Reshaping a minibinder against a bacterial DUF6922 protein

An arginine, with its long, positively charged side chain, stands among the leucine, valine and aromatic residues of a mostly helical site on a bacterial DUF6922 domain-containing protein. This protein, possibly just one domain of it, was the target of a 93-residue minibinder. All structures and outcomes described here were computed from models of the interface, not measured.

Target sequence: MKKMNTSNQTTKLPNNLKKYFWDCDFESLNIKEYPVFIIERILNFGNLDSVRWLSFNTDETTIIRIINKSRNLTKKTKNYWETMLG

Starting binder sequence: MLEKIYKGISRSIYRLIFRLGGFARKNPKARKEVDKLMDDAEKIFVRLEKVYDQYENGKLSDKELEKEFDKLREKLEKVKDKFEKLIEKVKAQ

Here is the predicted structure of the unmutated complex.
């Protein structure tokens, strides 16, 4: 999961998202190399500011596909996002 | 039922946020104006969550919540109107 030497400052996650990535090296995360992991974590645990960040960095079609096909979203998360975006 | 209305307003806010984000991705020069509209949408969401929590805790009646929902819907329509004006402004450039 961690990537030490491929971080790009323009693709790096903003610090306000750090609280959702308690179990990994947050500073090594970037949306280009770990898109599904980052999106799933935000959908499971995030709040409105994290969704706002997603809207600037990922199109809605990609989010909907993850909502429908992911096996890493809780049932509650899947139901919630199907209501809100589906 | 009031829960359905709450979910409908929430859905409208999320859809607006993704429309705004998508617009900014296609029009980077408009990002600051999009951020202002995002701020407005987020304030509406925060208020919606607060009033619905108050209702669930017995601090608002059904009628009081309905009035709060009407106010929030009006605010959301104003944000949508501002977004439409931003779209027209960018098209004129």

The binder's first helix ran from the target's Thr83 and Met84 past Val51 to Phe56, while its second helix faced the target's Leu48, Arg52 and Phe56. Each variant was compared with the parent sequence, meaning the best design up to that point.

The first mutation, S10Q, lengthened a binder serine that rested against the target's Met84. The variant ranked higher and became the parent sequence. Gln10 kept that contact, and the binder's Lys7 now reached Met84 too. The longer side chain may have helped cover the greasy methionine.

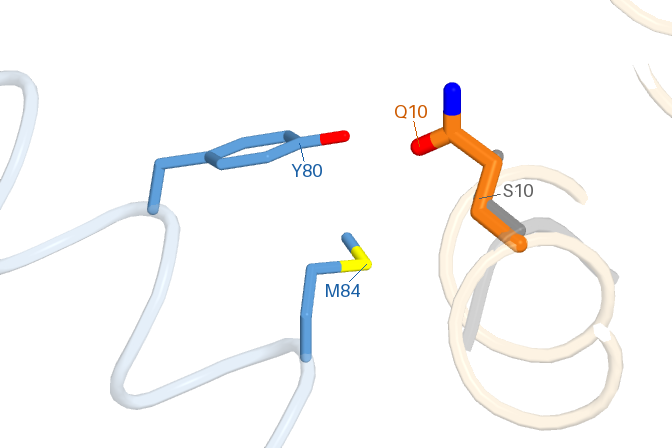
S10Q near the target's Tyr80 and Met84, with the old side chain gray, the new one orange and target residues blue. Throughout, dashed lines are the polar contacts of just the one model drawn; the text follows the consensus of the predictions, so the two can differ.

Next came Y14F, D35N and M38L together. Tyr14 lay among the target's Leu48, Val51, Tyr80, Trp81 and Met84, hydrogen-bonding to Tyr80. Asp35 formed a salt bridge with target Arg52, and Met38 touched Arg52 and Phe56. Computed binding was about unchanged, and the parent stayed. Phe14 lost the hydrogen bond and Leu48, Asn35 hydrogen-bonded to Arg52, and Leu38 kept the methionine's partners. Similar shapes probably preserved the fit.

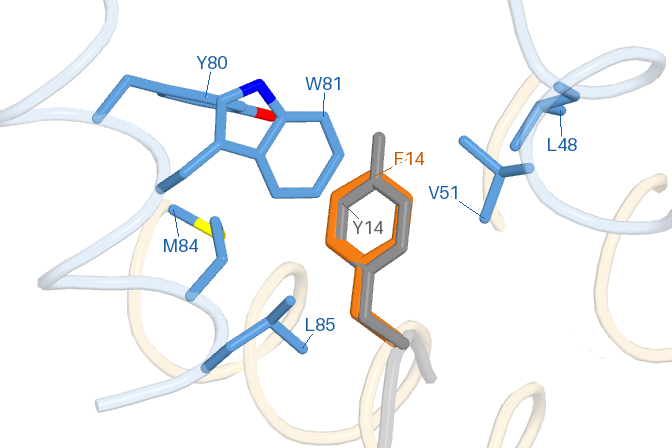
Y14F among the target's Leu48, Val51, Tyr80, Trp81, Met84 and Leu85.

Another variant combined R11H, I17S and R31F. Arg11 hydrogen-bonded to the target's Thr83 backbone and leaned on Met84, while Ile17 touched target Leu48 and Arg31 touched Phe56. It ranked far lower, and the complex could not be modelled reliably. Histidine's shorter reach or serine's lack of hydrophobic surface might be responsible, but no mutation could be singled out.

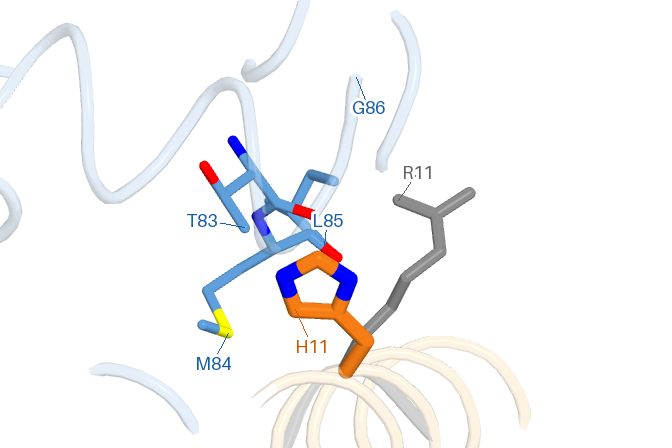
R11H, with the variant overlaid on the parent's pose, beside the target's Thr83, Met84, Leu85 and Gly86.

R25T replaced an arginine that hydrogen-bonded to the target's backbone at Ser55 and Thr58 and lay against Phe56 and Asp59. The mutation was predicted to be deleterious. Thr25 only grazed Phe56, and the hydrogen bonds were gone. Threonine was probably too short to reach the carbonyls where the target's helix gives way to a loop.

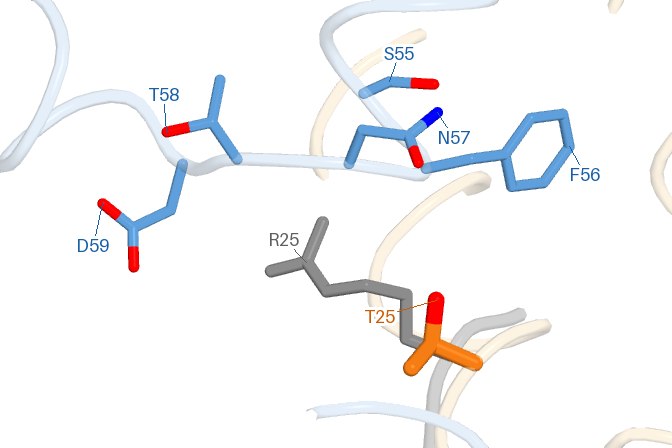
R25T beside the target's Ser55, Phe56, Asn57, Thr58 and Asp59.

M38L was then tested alone, at the methionine touching the target's Arg52 and Phe56. It ranked level with the parent and was not kept. Leu38 met both residues, although a few contacts shifted elsewhere. Either medium-sized hydrophobic side chain seemed able to fill this space.

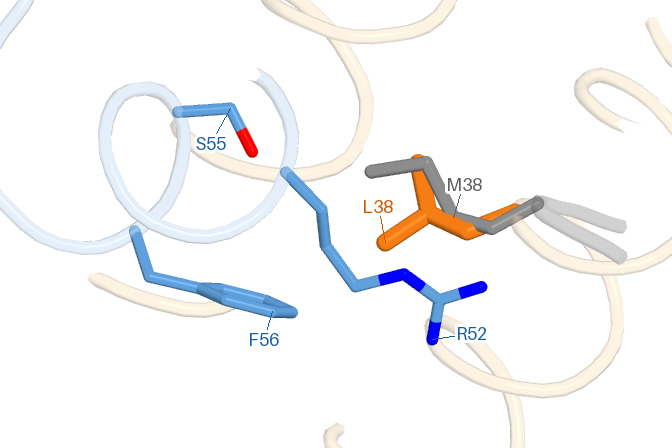
M38L next to the target's Arg52, Ser55 and Phe56.

On its own, Y14F removed just the hydroxyl that bonded to the target's Tyr80. It was predicted to be neutral, leaving the parent in place. Phe14 retained all of the tyrosine's hydrophobic neighbours, suggesting that the ring mattered more than the hydrogen bond.

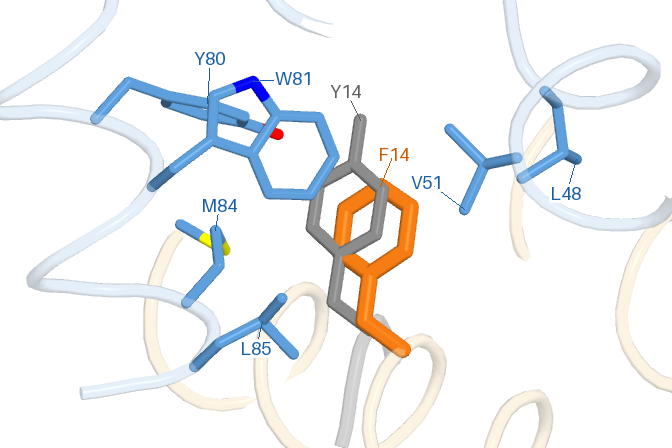
Y14F with the target's Leu48, Val51, Tyr80, Trp81, Met84 and Leu85.

Y14F was also joined by R25F and M38R, which replaced the arginine bonded to the target's backbone and the methionine beside target Arg52 and Phe56. Computed binding fell sharply, and no trustworthy arrangement of the complex emerged. With Y14F neutral alone, the other mutations were likelier causes. Phenylalanine cannot donate arginine's hydrogen bonds, and Arg38 would put a positive charge beside Arg52.

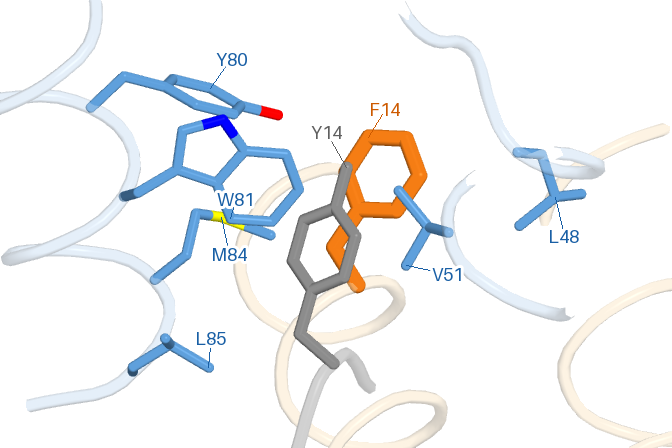
Y14F and the target's Leu48, Val51, Tyr80, Trp81, Met84 and Leu85.

Q10K, Y14I and D35N altered the glutamine on the target's Met84, the tyrosine in the hydrophobic patch and an aspartate paired with target Arg52. This variant underperformed in silico. Lys10 touched Tyr80 and Met84, and Asn35 hydrogen-bonded to Arg52, but Ile14 reached only Met84. Losing the ring's broad coverage was a plausible cause, though it was not isolated.

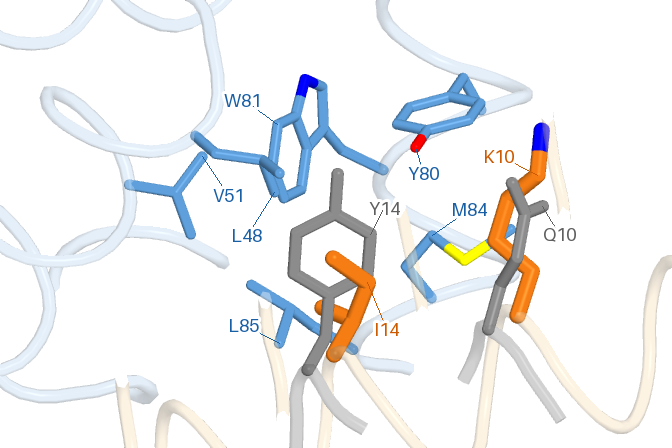
Y14I and Q10K near the target's Leu48, Val51, Tyr80, Trp81, Met84 and Leu85.

D35N by itself took the charge off an aspartate that had a salt bridge and a backbone hydrogen bond with the target's Arg52. Computed binding held steady, and the parent was retained. Asn35 kept the backbone bond and exchanged the salt bridge for a hydrogen bond. The charge may have been dispensable because the binder's Asp39 and Glu42 also paired with that arginine.

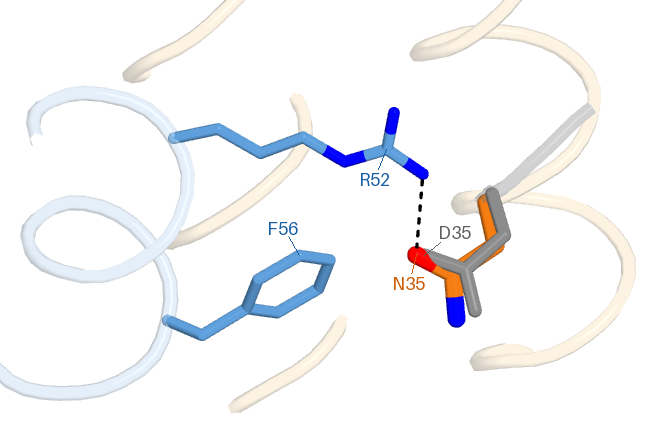
D35N beside the target's Arg52 and Phe56.

The next variant carried R15K, E42A and K71S. Arg15 formed a salt bridge with the target's Glu60, Glu42 touched target Leu48 and paired with Arg52, and Lys71, in the third helix, had no stable target contact. It outperformed the parent in silico, so all three mutations were carried forward.

Lys15 kept the salt bridge and also lay against the target's Leu85, hydrogen-bonding to its backbone. Ala42 merely brushed Leu48, and Ser71 stayed off the interface. The lysine's added contacts offered the most direct explanation, but these mutations were never separated. Tyr14's hydrogen bond to target Tyr80 was absent from this new parent.

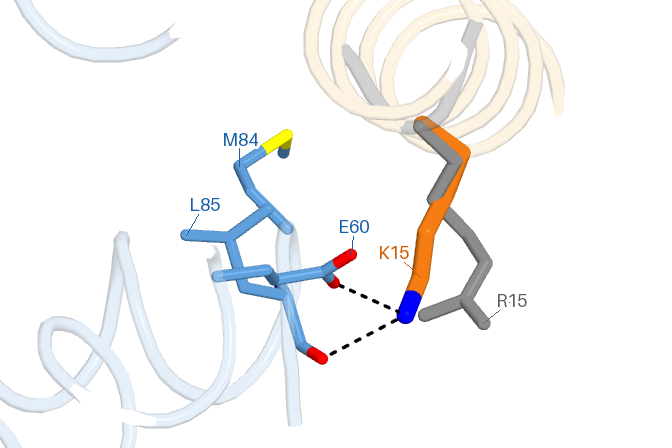
R15K with the target's Glu60, Met84 and Leu85.

G21A added a methyl group where the binder's glycine only skimmed the target's Ser55 and Phe56. The mutation was predicted to be neutral and was dropped. Ala21 settled against both residues, but the binder's Ala24 and Arg25 lost touch with Phe56, so gains and losses may have cancelled.

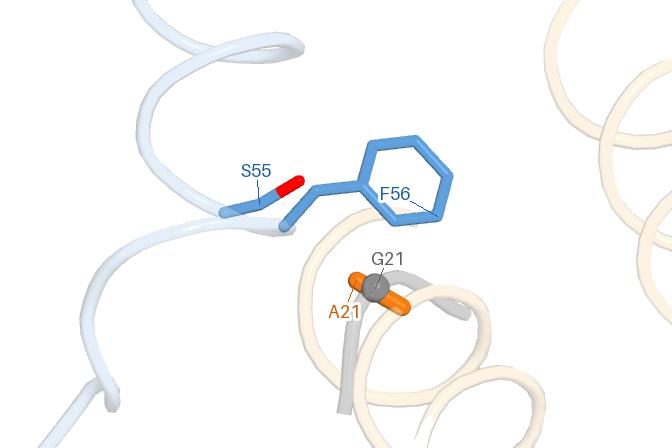
G21A facing the target's Ser55 and Phe56.

K4M, Y14F and K29G changed two lysines without lasting target contacts, along with the tyrosine in the hydrophobic patch. The variant ranked about the same, so the parent stood. Met4 and Gly29 remained off the interface and Phe14 kept the tyrosine's partners, which probably explained the tie.

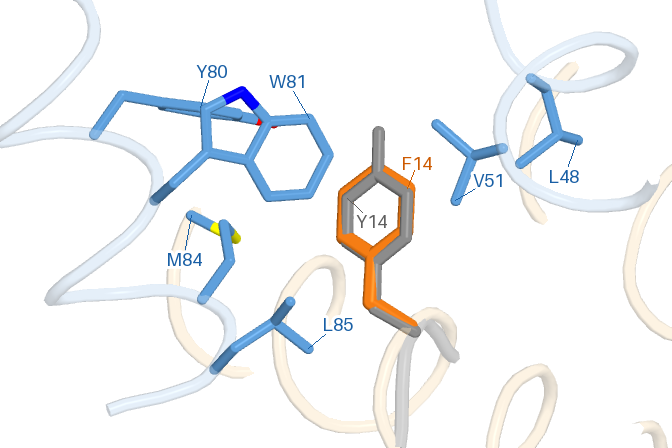
Y14F surrounded by the target's Leu48, Val51, Tyr80, Trp81, Met84 and Leu85.

K7L, G21L and D39Q were made together. Lys7 touched the target's Met84, Gly21 sat close to target Ser55 and Phe56, and Asp39 formed a salt bridge with Arg52. The combination was predicted to be strongly deleterious, and the binder's placement became uncertain. Leucine may have been too bulky for the glycine's space, or the loss of charge near Arg52 may have mattered more with Glu42 already gone.

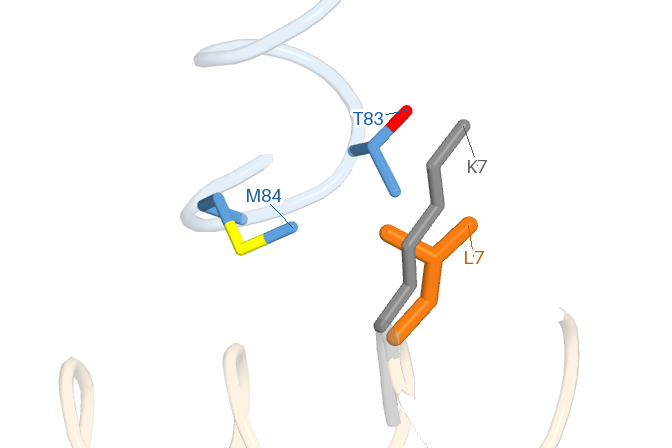
K7L, with the variant superimposed on the parent's pose, near the target's Thr83 and Met84.

K7L was then tried alone, replacing the lysine against the target's Met84. Computed binding hardly moved, and the mutation was not adopted. Leu7 touched target Tyr80 as well as Met84, and the binder's Gln10 gained a hydrogen bond to Tyr80. Why these additions did not help was unclear, but the result pointed to G21L, D39Q or the combination as the cause of the previous drop.

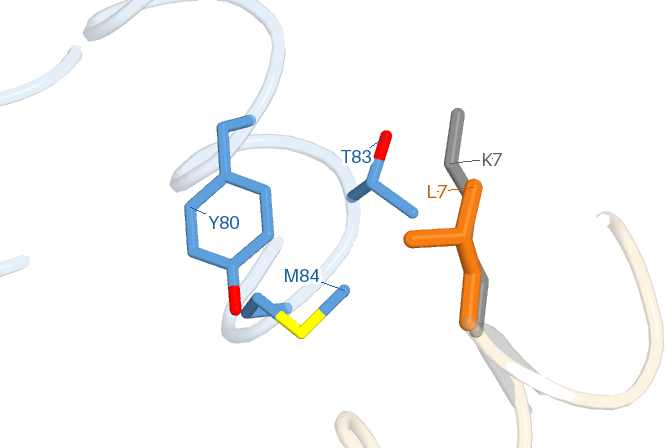
K7L beside the target's Tyr80, Thr83 and Met84.

Y14F returned as a single mutation in the current parent, where the tyrosine still spanned the target's patch from Leu48 to Met84. It ranked alongside the parent, which was kept. Phe14 covered the same residues, and the binder's Gln10 hydrogen-bonded to target Tyr80. The two rings again appeared interchangeable.

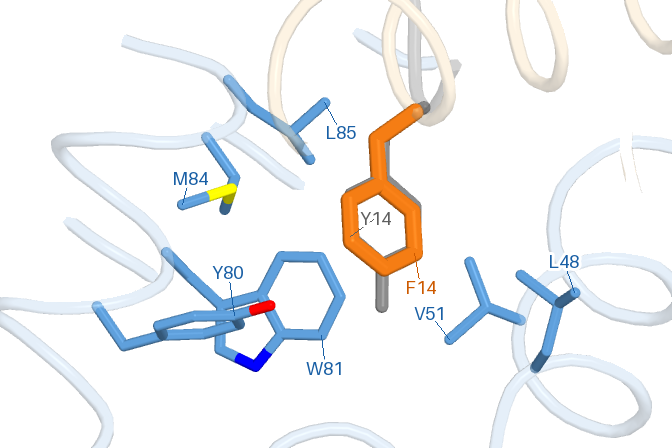
Y14F against the target's Leu48, Val51, Tyr80, Trp81, Met84 and Leu85.

Y14M, K15N and I17T replaced that tyrosine, the lysine engaging the target's Glu60 and Leu85, and the isoleucine on target Leu48. The variant underperformed by a wide margin in silico. Met14 missed Tyr80 and Trp81, Asn15 lost the salt bridge and bonded to the Met84 backbone instead, and Thr17 touched Leu48 and Arg52. The binder's Arg11 also lost its bond to target Thr83. Losing both ring and charge probably contributed, in unknown shares.

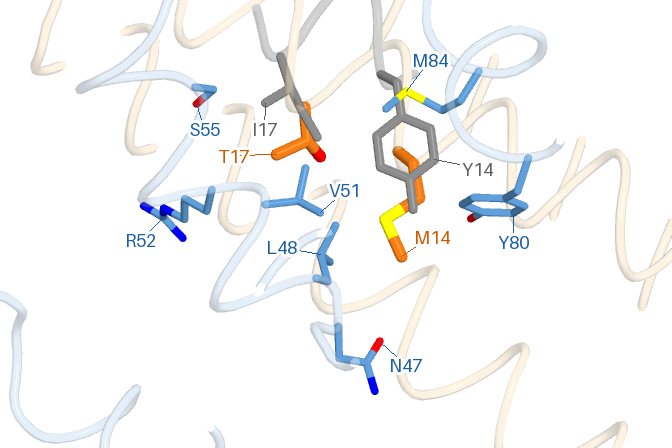
Y14M and I17T with the target's Asn47, Leu48, Val51, Arg52, Ser55, Tyr80 and Met84.

The best design overall carried S10Q, R15K, E42A and K71S. It ranked higher than the starting binder, and its interface was predicted with confidence.

Final binder sequence: MLEKIYKGIQRSIYKLIFRLGGFARKNPKARKEVDKLMDDAAKIFVRLEKVYDQYENGKLSDKELEKEFDSLREKLEKVKDKFEKLIEKVKAQ

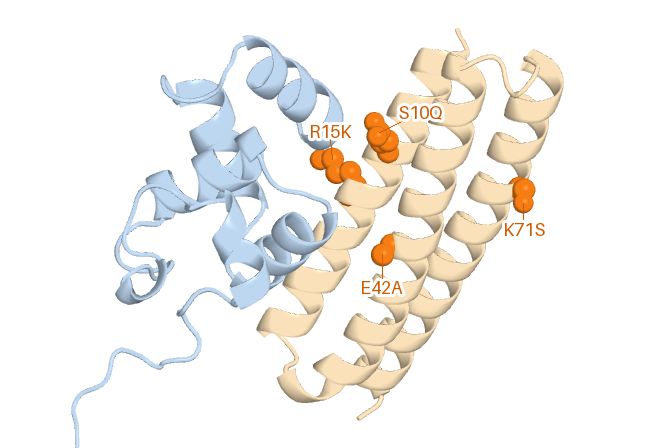
The final complex, with the target pale blue, the binder pale orange and side chains that differ from the start as orange spheres.

For this target, the predictions favored an aromatic ring, tyrosine or phenylalanine, at binder position 14, covering the target's Leu48, Val51, Tyr80, Trp81 and Met84. The binder's Phe18, never mutated, extended this hydrophobic core to target Ile63 and Leu85. Around it, they favored glutamine over serine at 10 and long, positive side chains that reach the target's backbone: Arg25, and less certainly Arg11 and Lys15, the last also pairing with target Glu60.

Near the target's Arg52 and Phe56, the models accepted methionine or leucine at binder position 38 and aspartate or asparagine at 35, with Asp39 retained as a charged partner. The clearest thing to avoid was shortening Arg25. Variants with a nonaromatic residue at 14, a polar one at 17, a bulky one at 21, a positive charge at 38 or a neutral residue at 39 also ranked lower, though each of those warnings came only from combined mutations.